A binder for this excisionase family DNA binding protein from Pseudoteredinibacter faced a problem of mixed chemistry. The site combined aromatic and aliphatic side chains, which favor burial, with polar and charged loop residues, which are costly to remove from water without a partner. All structures and binding effects described here were predicted by computation, and none was measured in the laboratory.

Target sequence: MDNNFRTPVQLSVLPPVMGQEQFATYCGTTKDTVRGWVQTGTLPSVKIGRQRLVNLSLLQDELKAGKEFFESGHYTDS

Starting sequence of the 70-residue minibinder: DKESVIEILRKQIREAERQLKRPKREFMEKAENGKSDEEKKEARELMLEVLNYIQIISALEQILEEELNS

Predicted structure:
Amino acid sequence: MDNNFRTPVQLSVLPPVMGQEQFATYCGTTKDTVRGWVQTGTLPSVKIGRQRLVNLSLLQDELKAGKEFFESGHYTDS
Amino acid sequence: DKESVIEILRKQIREAERQLKRPKREFMEKAENGKSDEEKKEARELMLEVLNYIQIISALEQILEEELNS
């Protein structure tokens, strides 16, 4: 025993939302590419005030559930 | 002391950002070029790795900001 495992997610949590430019930096791409993903419904987003942010919580949950990442129209918001 | 903690946090953030280089590069390769079911699965798993690093870096940056403002 044997229960020497790495500390799990209780040390921190994923930010629930993130700006498109910052998310692009983490993905190694440009903000225009992320904007295109948001506009085509490829990434989940949420509008807070005048900004449209990437919805990281929903993205993580759906990827863990096995959803395909790059299908456009998946996250159509209207 | 406080300045030693700040230096340790900054080093950990730089290391996490260095470790992020592979998964973000591989993710973009699959995102730009992948079409097979296996490549789509790999892209999903790579994005989950990227999100894990976002979680780590964001937590370290929050702790660093608290130290700088205390």

Each mutant of the binder was compared with its parent sequence, the best design at that point.

## Leu20 and Arg44

The first mutant changed leucine 20 to lysine and arginine 44 to glutamate. Leu20, in helix 1, had touched target Tyr26, and Arg44, in helix 2, target Leu63 and Gly66. With both changes included, the binder was predicted to fall far below the parent sequence. No reliable complex emerged, and either new charge could have been responsible.

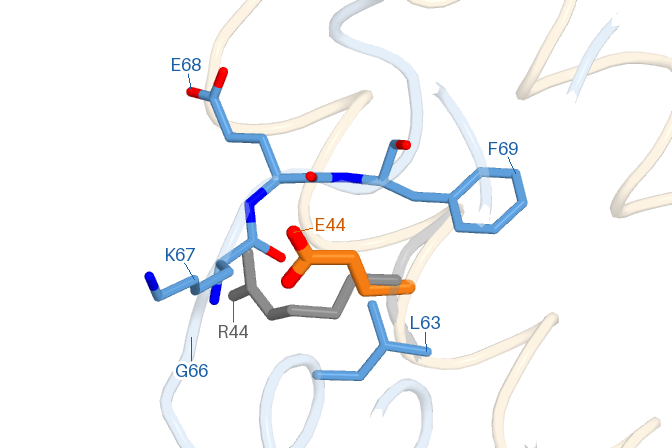
Arginine 44 to glutamate, overlaid on the parent pose near target Leu63, Gly66 and Glu68, with the old side chain gray, the new orange and target residues blue. The close-ups each come from a single predicted structure, whose polar contacts are dashed; only those that persist from model to model count as bonds in the text.

## Ala43

Alanine 43 to valine enlarged a helix 2 residue lying against target Phe70. Taken alone, this change left predicted binding about level with the parent sequence, and it was not kept. Valine met the same ring, suggesting that its extra methyl groups fitted but added little.

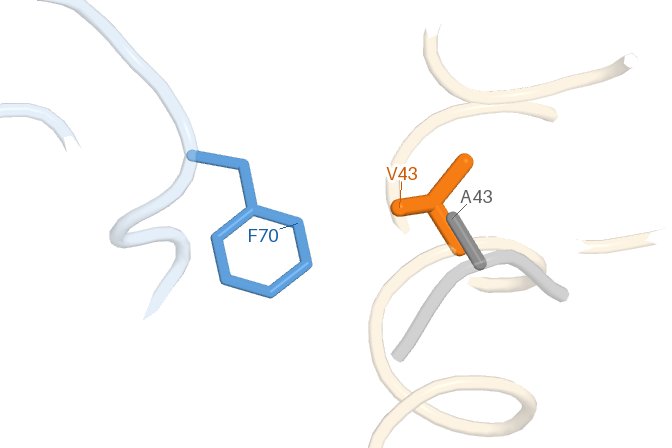
Alanine 43 to valine beside target Phe70.

## Leu20 and Gln55

Leucine 20 to valine, beside target Tyr26, accompanied glutamine 55 to valine in helix 2. Gln55 had hydrogen-bonded to the side chain and backbone of target Ser12 and lain along Ser12, Val13 and Leu14. Predicted affinity was severely compromised, with no dependable binding mode. Valine cannot supply those hydrogen bonds and suits helices less well, though neither change could be blamed individually.

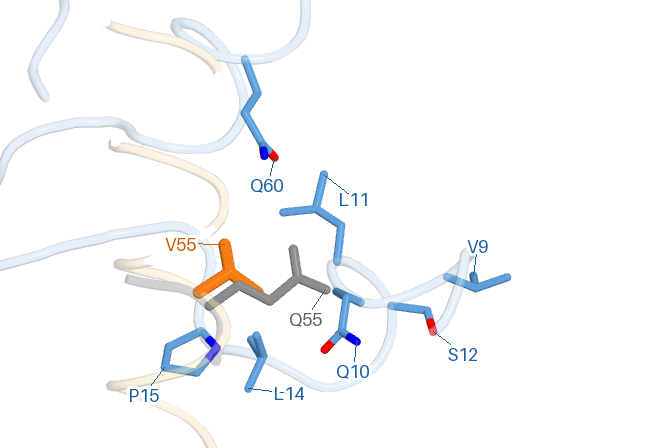
Glutamine 55 to valine near target Ser12 and Leu14.

## Phe27 to glutamine

Phenylalanine 27 to glutamine replaced a helix 1 ring nestled among target Cys27, Trp37, Phe69 and Phe70. As long as it carried this change, the binder was expected to underperform the parent sequence greatly. Its placement became uncertain, probably because a polar amide could not fill this aromatic pocket.

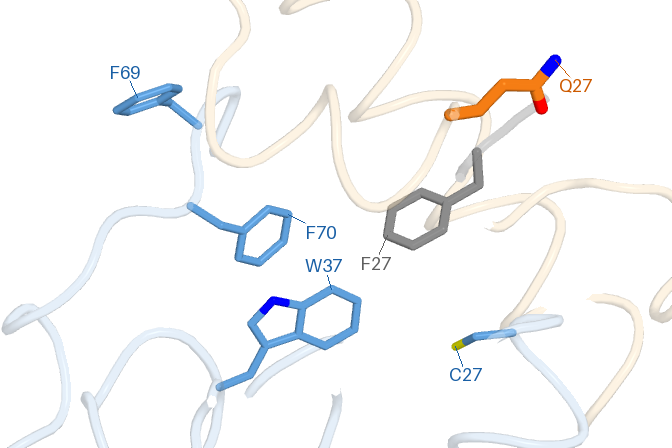
Phenylalanine 27 to glutamine among target Cys27, Trp37, Phe69 and Phe70.

## Ala31 and Arg44

Alanine 31 to lysine, at a helix 1 contact with target Phe70, was paired with arginine 44 to glutamate, beside target Leu63 and Gly66. Taken together, they were predicted to weaken binding greatly, and no convincing complex formed. Lysine may have crowded Phe70, or target Glu68 may have repelled the glutamate.

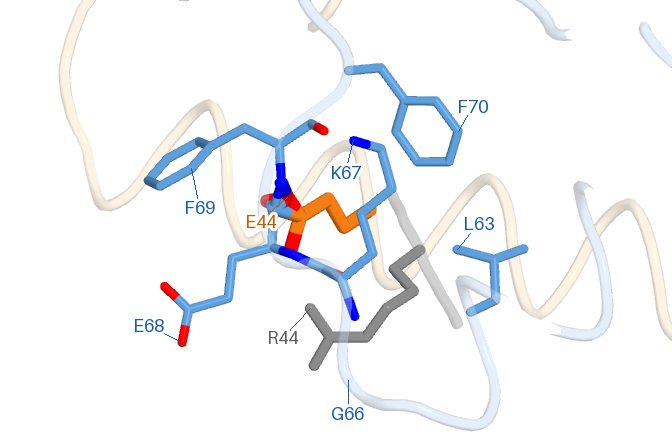
Arginine 44 to glutamate near target Leu63, Gly66, Glu68 and Phe70.

## Arg44 and Gln55

Arginine 44 to lysine and glutamine 55 to asparagine altered the residues facing target Leu63 and Ser12, respectively. Modelled affinity fell steeply, and the binder had no well-defined position. Since the charge and the amide were both preserved, reach or shape probably mattered at one or both sites.

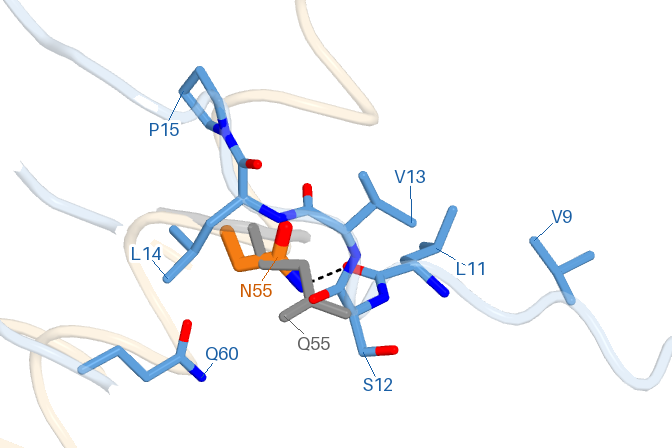
Glutamine 55 to asparagine near target Ser12, Val13 and Leu14.

## Phe27 to tyrosine

Phenylalanine 27 to tyrosine added a hydroxyl to the ring contacting target Cys27, Trp37, Phe69 and Phe70. With this change, predicted binding fell far short of the parent sequence, and no reliable arrangement emerged. Together with the glutamine mutant, this suggested a close-fitting pocket intolerant of polar groups.

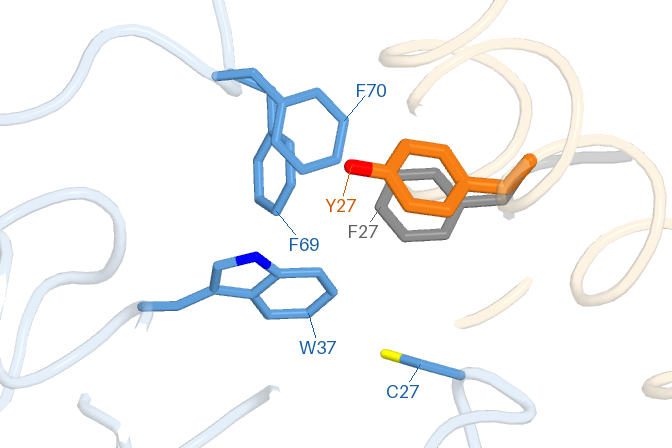
Phenylalanine 27 to tyrosine, overlaid on the parent pose among target Cys27, Trp37, Phe69 and Phe70.

## Ile63

Isoleucine 63 to alanine trimmed a helix 2 residue that had no persistent target contact. On its own, the change was predicted to tighten binding, and this mutant became the parent sequence. Ala63 also lacked steady contact, but binder Lys40 now lay against target Glu68. The effect was presumably indirect, and the contacts did not establish its cause.

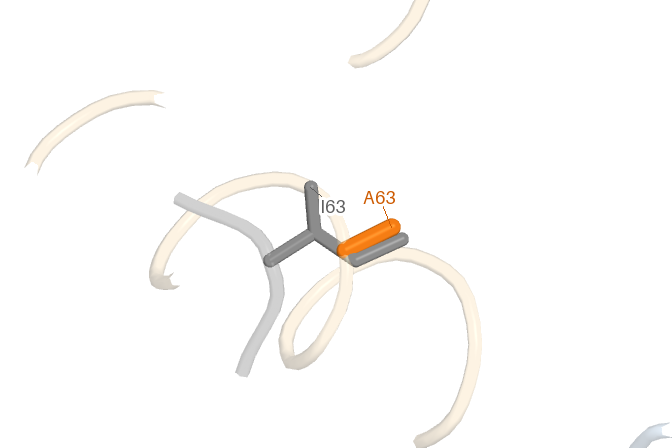
Isoleucine 63 to alanine, with no target residue close enough to draw.

## Asp1 and Ser4

Aspartate 1 to serine and serine 4 to glutamate altered the binder's amino-terminal end, where neither residue steadily touched the target. Predicted affinity was essentially unaltered, and the pair was not retained. The replacements made no lasting contacts either, which probably explained the indifference.

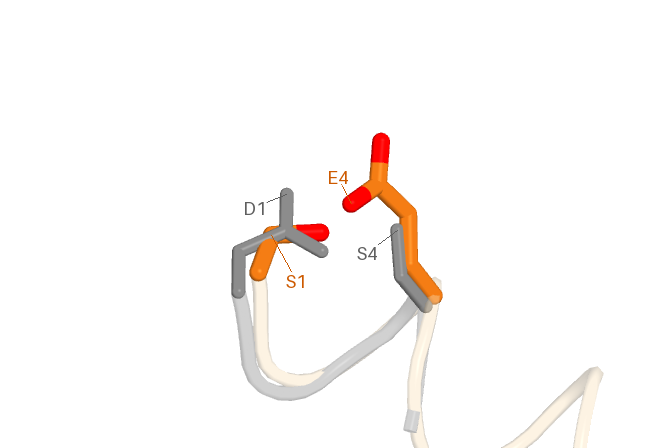
Aspartate 1 to serine and serine 4 to glutamate, with no target residue nearby.

## Leu51

Leucine 51 to arginine changed a helix 2 residue seated against target Leu14, Leu59 and Gln60. With arginine present, the binder was expected to trail the parent sequence by a wide margin. It could not be placed reliably, consistent with the cost of burying a long, charged side chain among leucines.

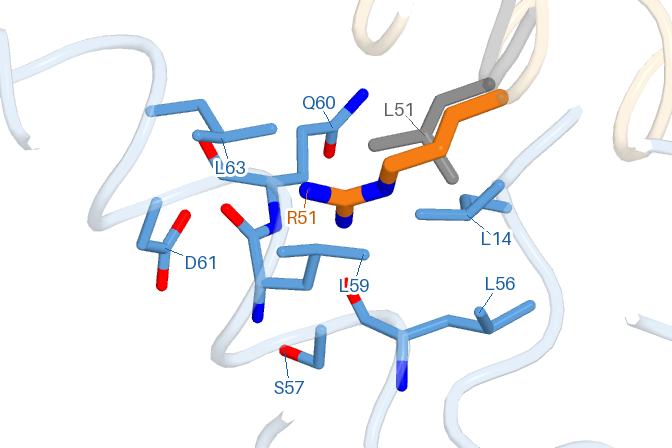
Leucine 51 to arginine, overlaid on the parent pose near target Leu14, Leu59 and Gln60.

## Leu20

Leucine 20 to phenylalanine enlarged a side chain resting on target Tyr26. By itself, this change gave far weaker predicted binding. Phe20 held no steady target contact, while binder Tyr53 now touched Tyr26. As the lysine and valine mutants had also fared poorly, albeit with other changes, leucine's shape appeared to matter beyond its hydrophobicity.

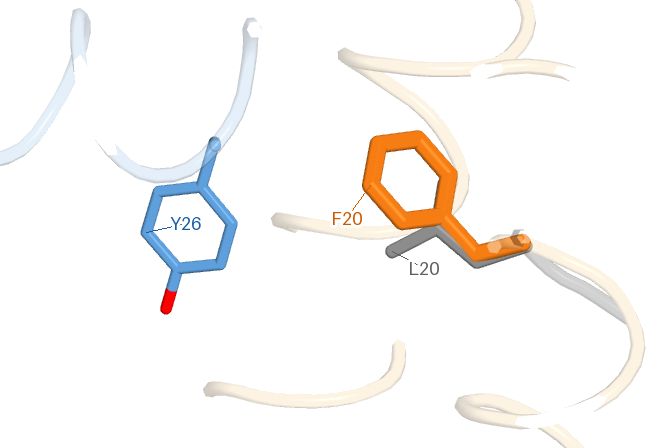
Leucine 20 to phenylalanine near target Tyr26, with the parent binder overlaid on the new pose.

## Lys40

Lysine 40 to glutamate reversed the charge of a helix 2 residue touching target Glu68 and Phe70. Computed affinity was heavily compromised, leaving no trustworthy complex. Repulsion was a plausible cause, since binder Asp37 already placed a negative charge near Glu68.

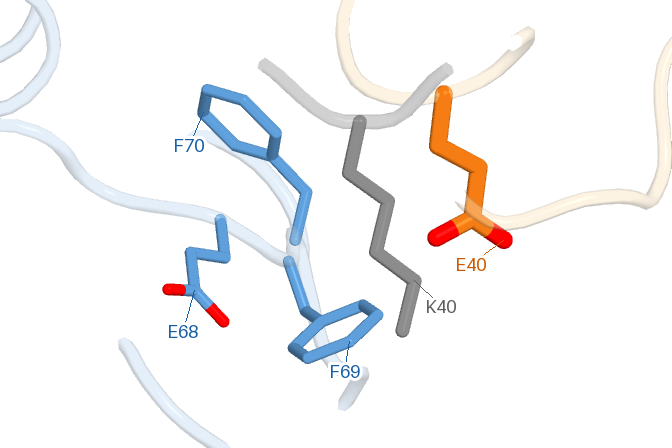
Lysine 40 to glutamate beside target Glu68, Phe69 and Phe70.

## Arg44

Arginine 44 to tryptophan replaced the side chain lying across target Leu63 and Gly66. As long as tryptophan was included, predicted binding was far poorer than for the parent sequence. No clear binding mode remained. The rigid indole may have fitted badly, and a need for arginine's shape and charge would also accord with the earlier double mutants.

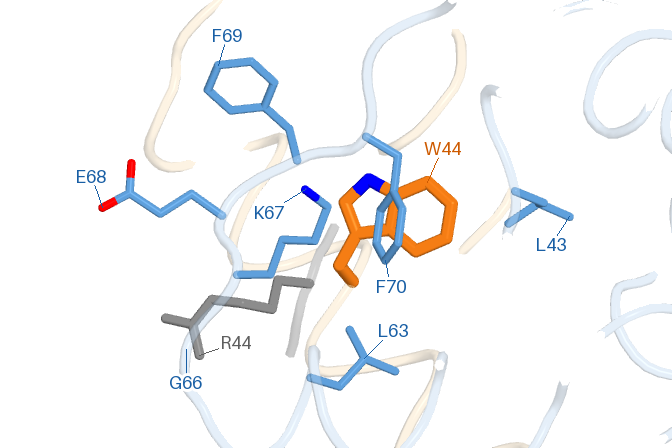
Arginine 44 to tryptophan near target Leu63, Gly66 and Glu68.

## Met47 and Ser58

Methionine 47 to leucine and serine 58 to histidine both fell in helix 2. Met47 had contacted target Phe23, Leu59 and Leu63, and Ser58 target Pro15. This mutant was predicted to bind less tightly than the parent sequence. Leu47 exchanged Phe23 for target Phe69, His58 stayed on Pro15, and binder Met28 gained target Gly28. Branched leucine may have reached less deeply, although histidine could equally have caused the loss.

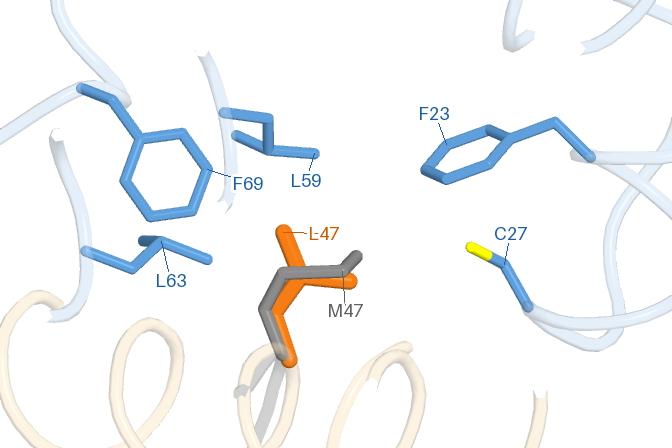
Methionine 47 to leucine among target Phe23, Leu59, Leu63 and Phe69.

## Ser4 and Gln55

Serine 4 to glutamate, away from the interface, was combined with glutamine 55 to arginine, at the residue hydrogen-bonded to target Ser12. Predicted affinity improved, and both changes entered the parent sequence.

Arg55 kept a hydrogen bond to Ser12 and the packing along target residues 12 to 14. It traded the Ser12 backbone bond for one to the backbone of target Val9 and formed a salt bridge with target Asp2. Binder Ile56, Ala59 and Leu60 also met Val9, whereas Glu4 made no steady contact. Although the changes were not separated, arginine's reach and charge, which valine and asparagine lack, offered a plausible explanation.

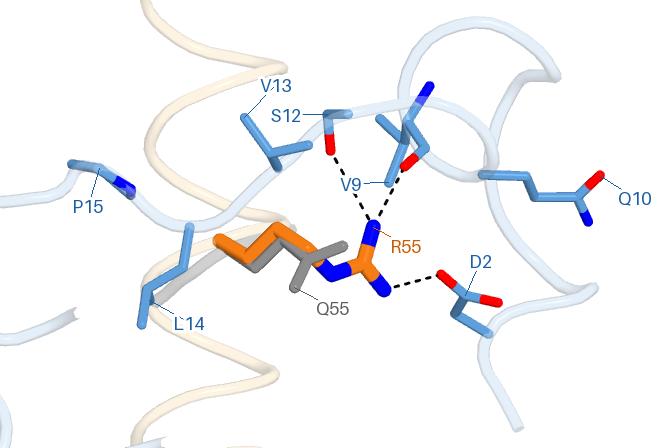
Glutamine 55 to arginine with target Asp2, Val9 and Ser12.

## Met28

Methionine 28 to glutamine changed a helix 1 residue touching target Thr29 and Trp37. With this change, the binder was predicted to track the parent sequence closely, and it was not adopted. Gln28 instead touched target Gly28 and hydrogen-bonded to its backbone. Binder Lys24 bonded to the backbone of target Thr25, while binder Ile57 lost target Tyr26. Polar gains apparently offset lost packing.

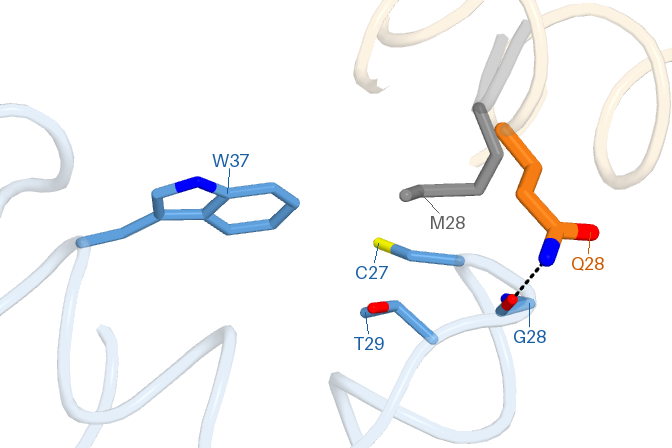
Methionine 28 to glutamine near target Gly28, Thr29 and Trp37.

## The resulting design and the target's preferences

The best design carried serine 4 to glutamate, glutamine 55 to arginine and isoleucine 63 to alanine, and was predicted to bind far better than the starting sequence.

Final sequence: DKEEVIEILRKQIREAERQLKRPKREFMEKAENGKSDEEKKEARELMLEVLNYIRIISALEQALEEELNS

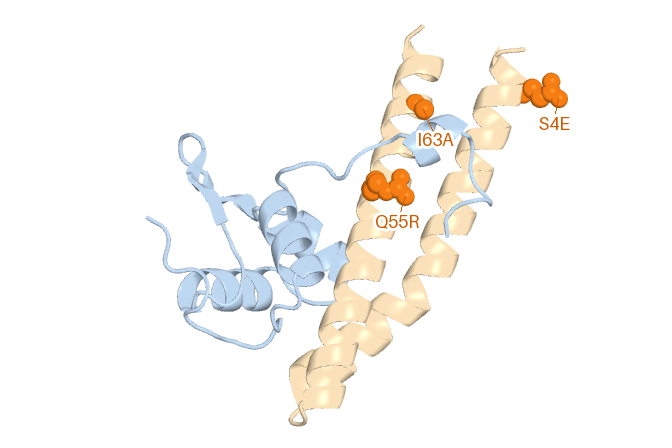
The final complex, with the target pale blue, the binder pale orange and the changed side chains as orange spheres.

The predictions favored a closely fitted nonpolar core: binder Phe27 against target Trp37 and Phe69, Leu20 against Tyr26, Leu51 against Leu14 and Leu59, and possibly methionine at 47, reaching Phe23. Binder Val50 and Ile54 also lay in this core but were never varied.

At the edges, the predictions favored long, basic side chains, with binder Lys40 by target Glu68, Arg44 across Leu63 and Gly66, and Arg55 reaching Asp2, Val9 and Ser12. In the final model, the binder's helices also covered target Phe5 and Arg6. Alanine was preferred to isoleucine at binder position 63, while positions 1, 4, 28 and 43 tolerated the replacements tried. The predictions argued against polar groups at binder position 27, a buried charge at 51, bulky rings at 20 or 44, and further acidic residues near target Glu68.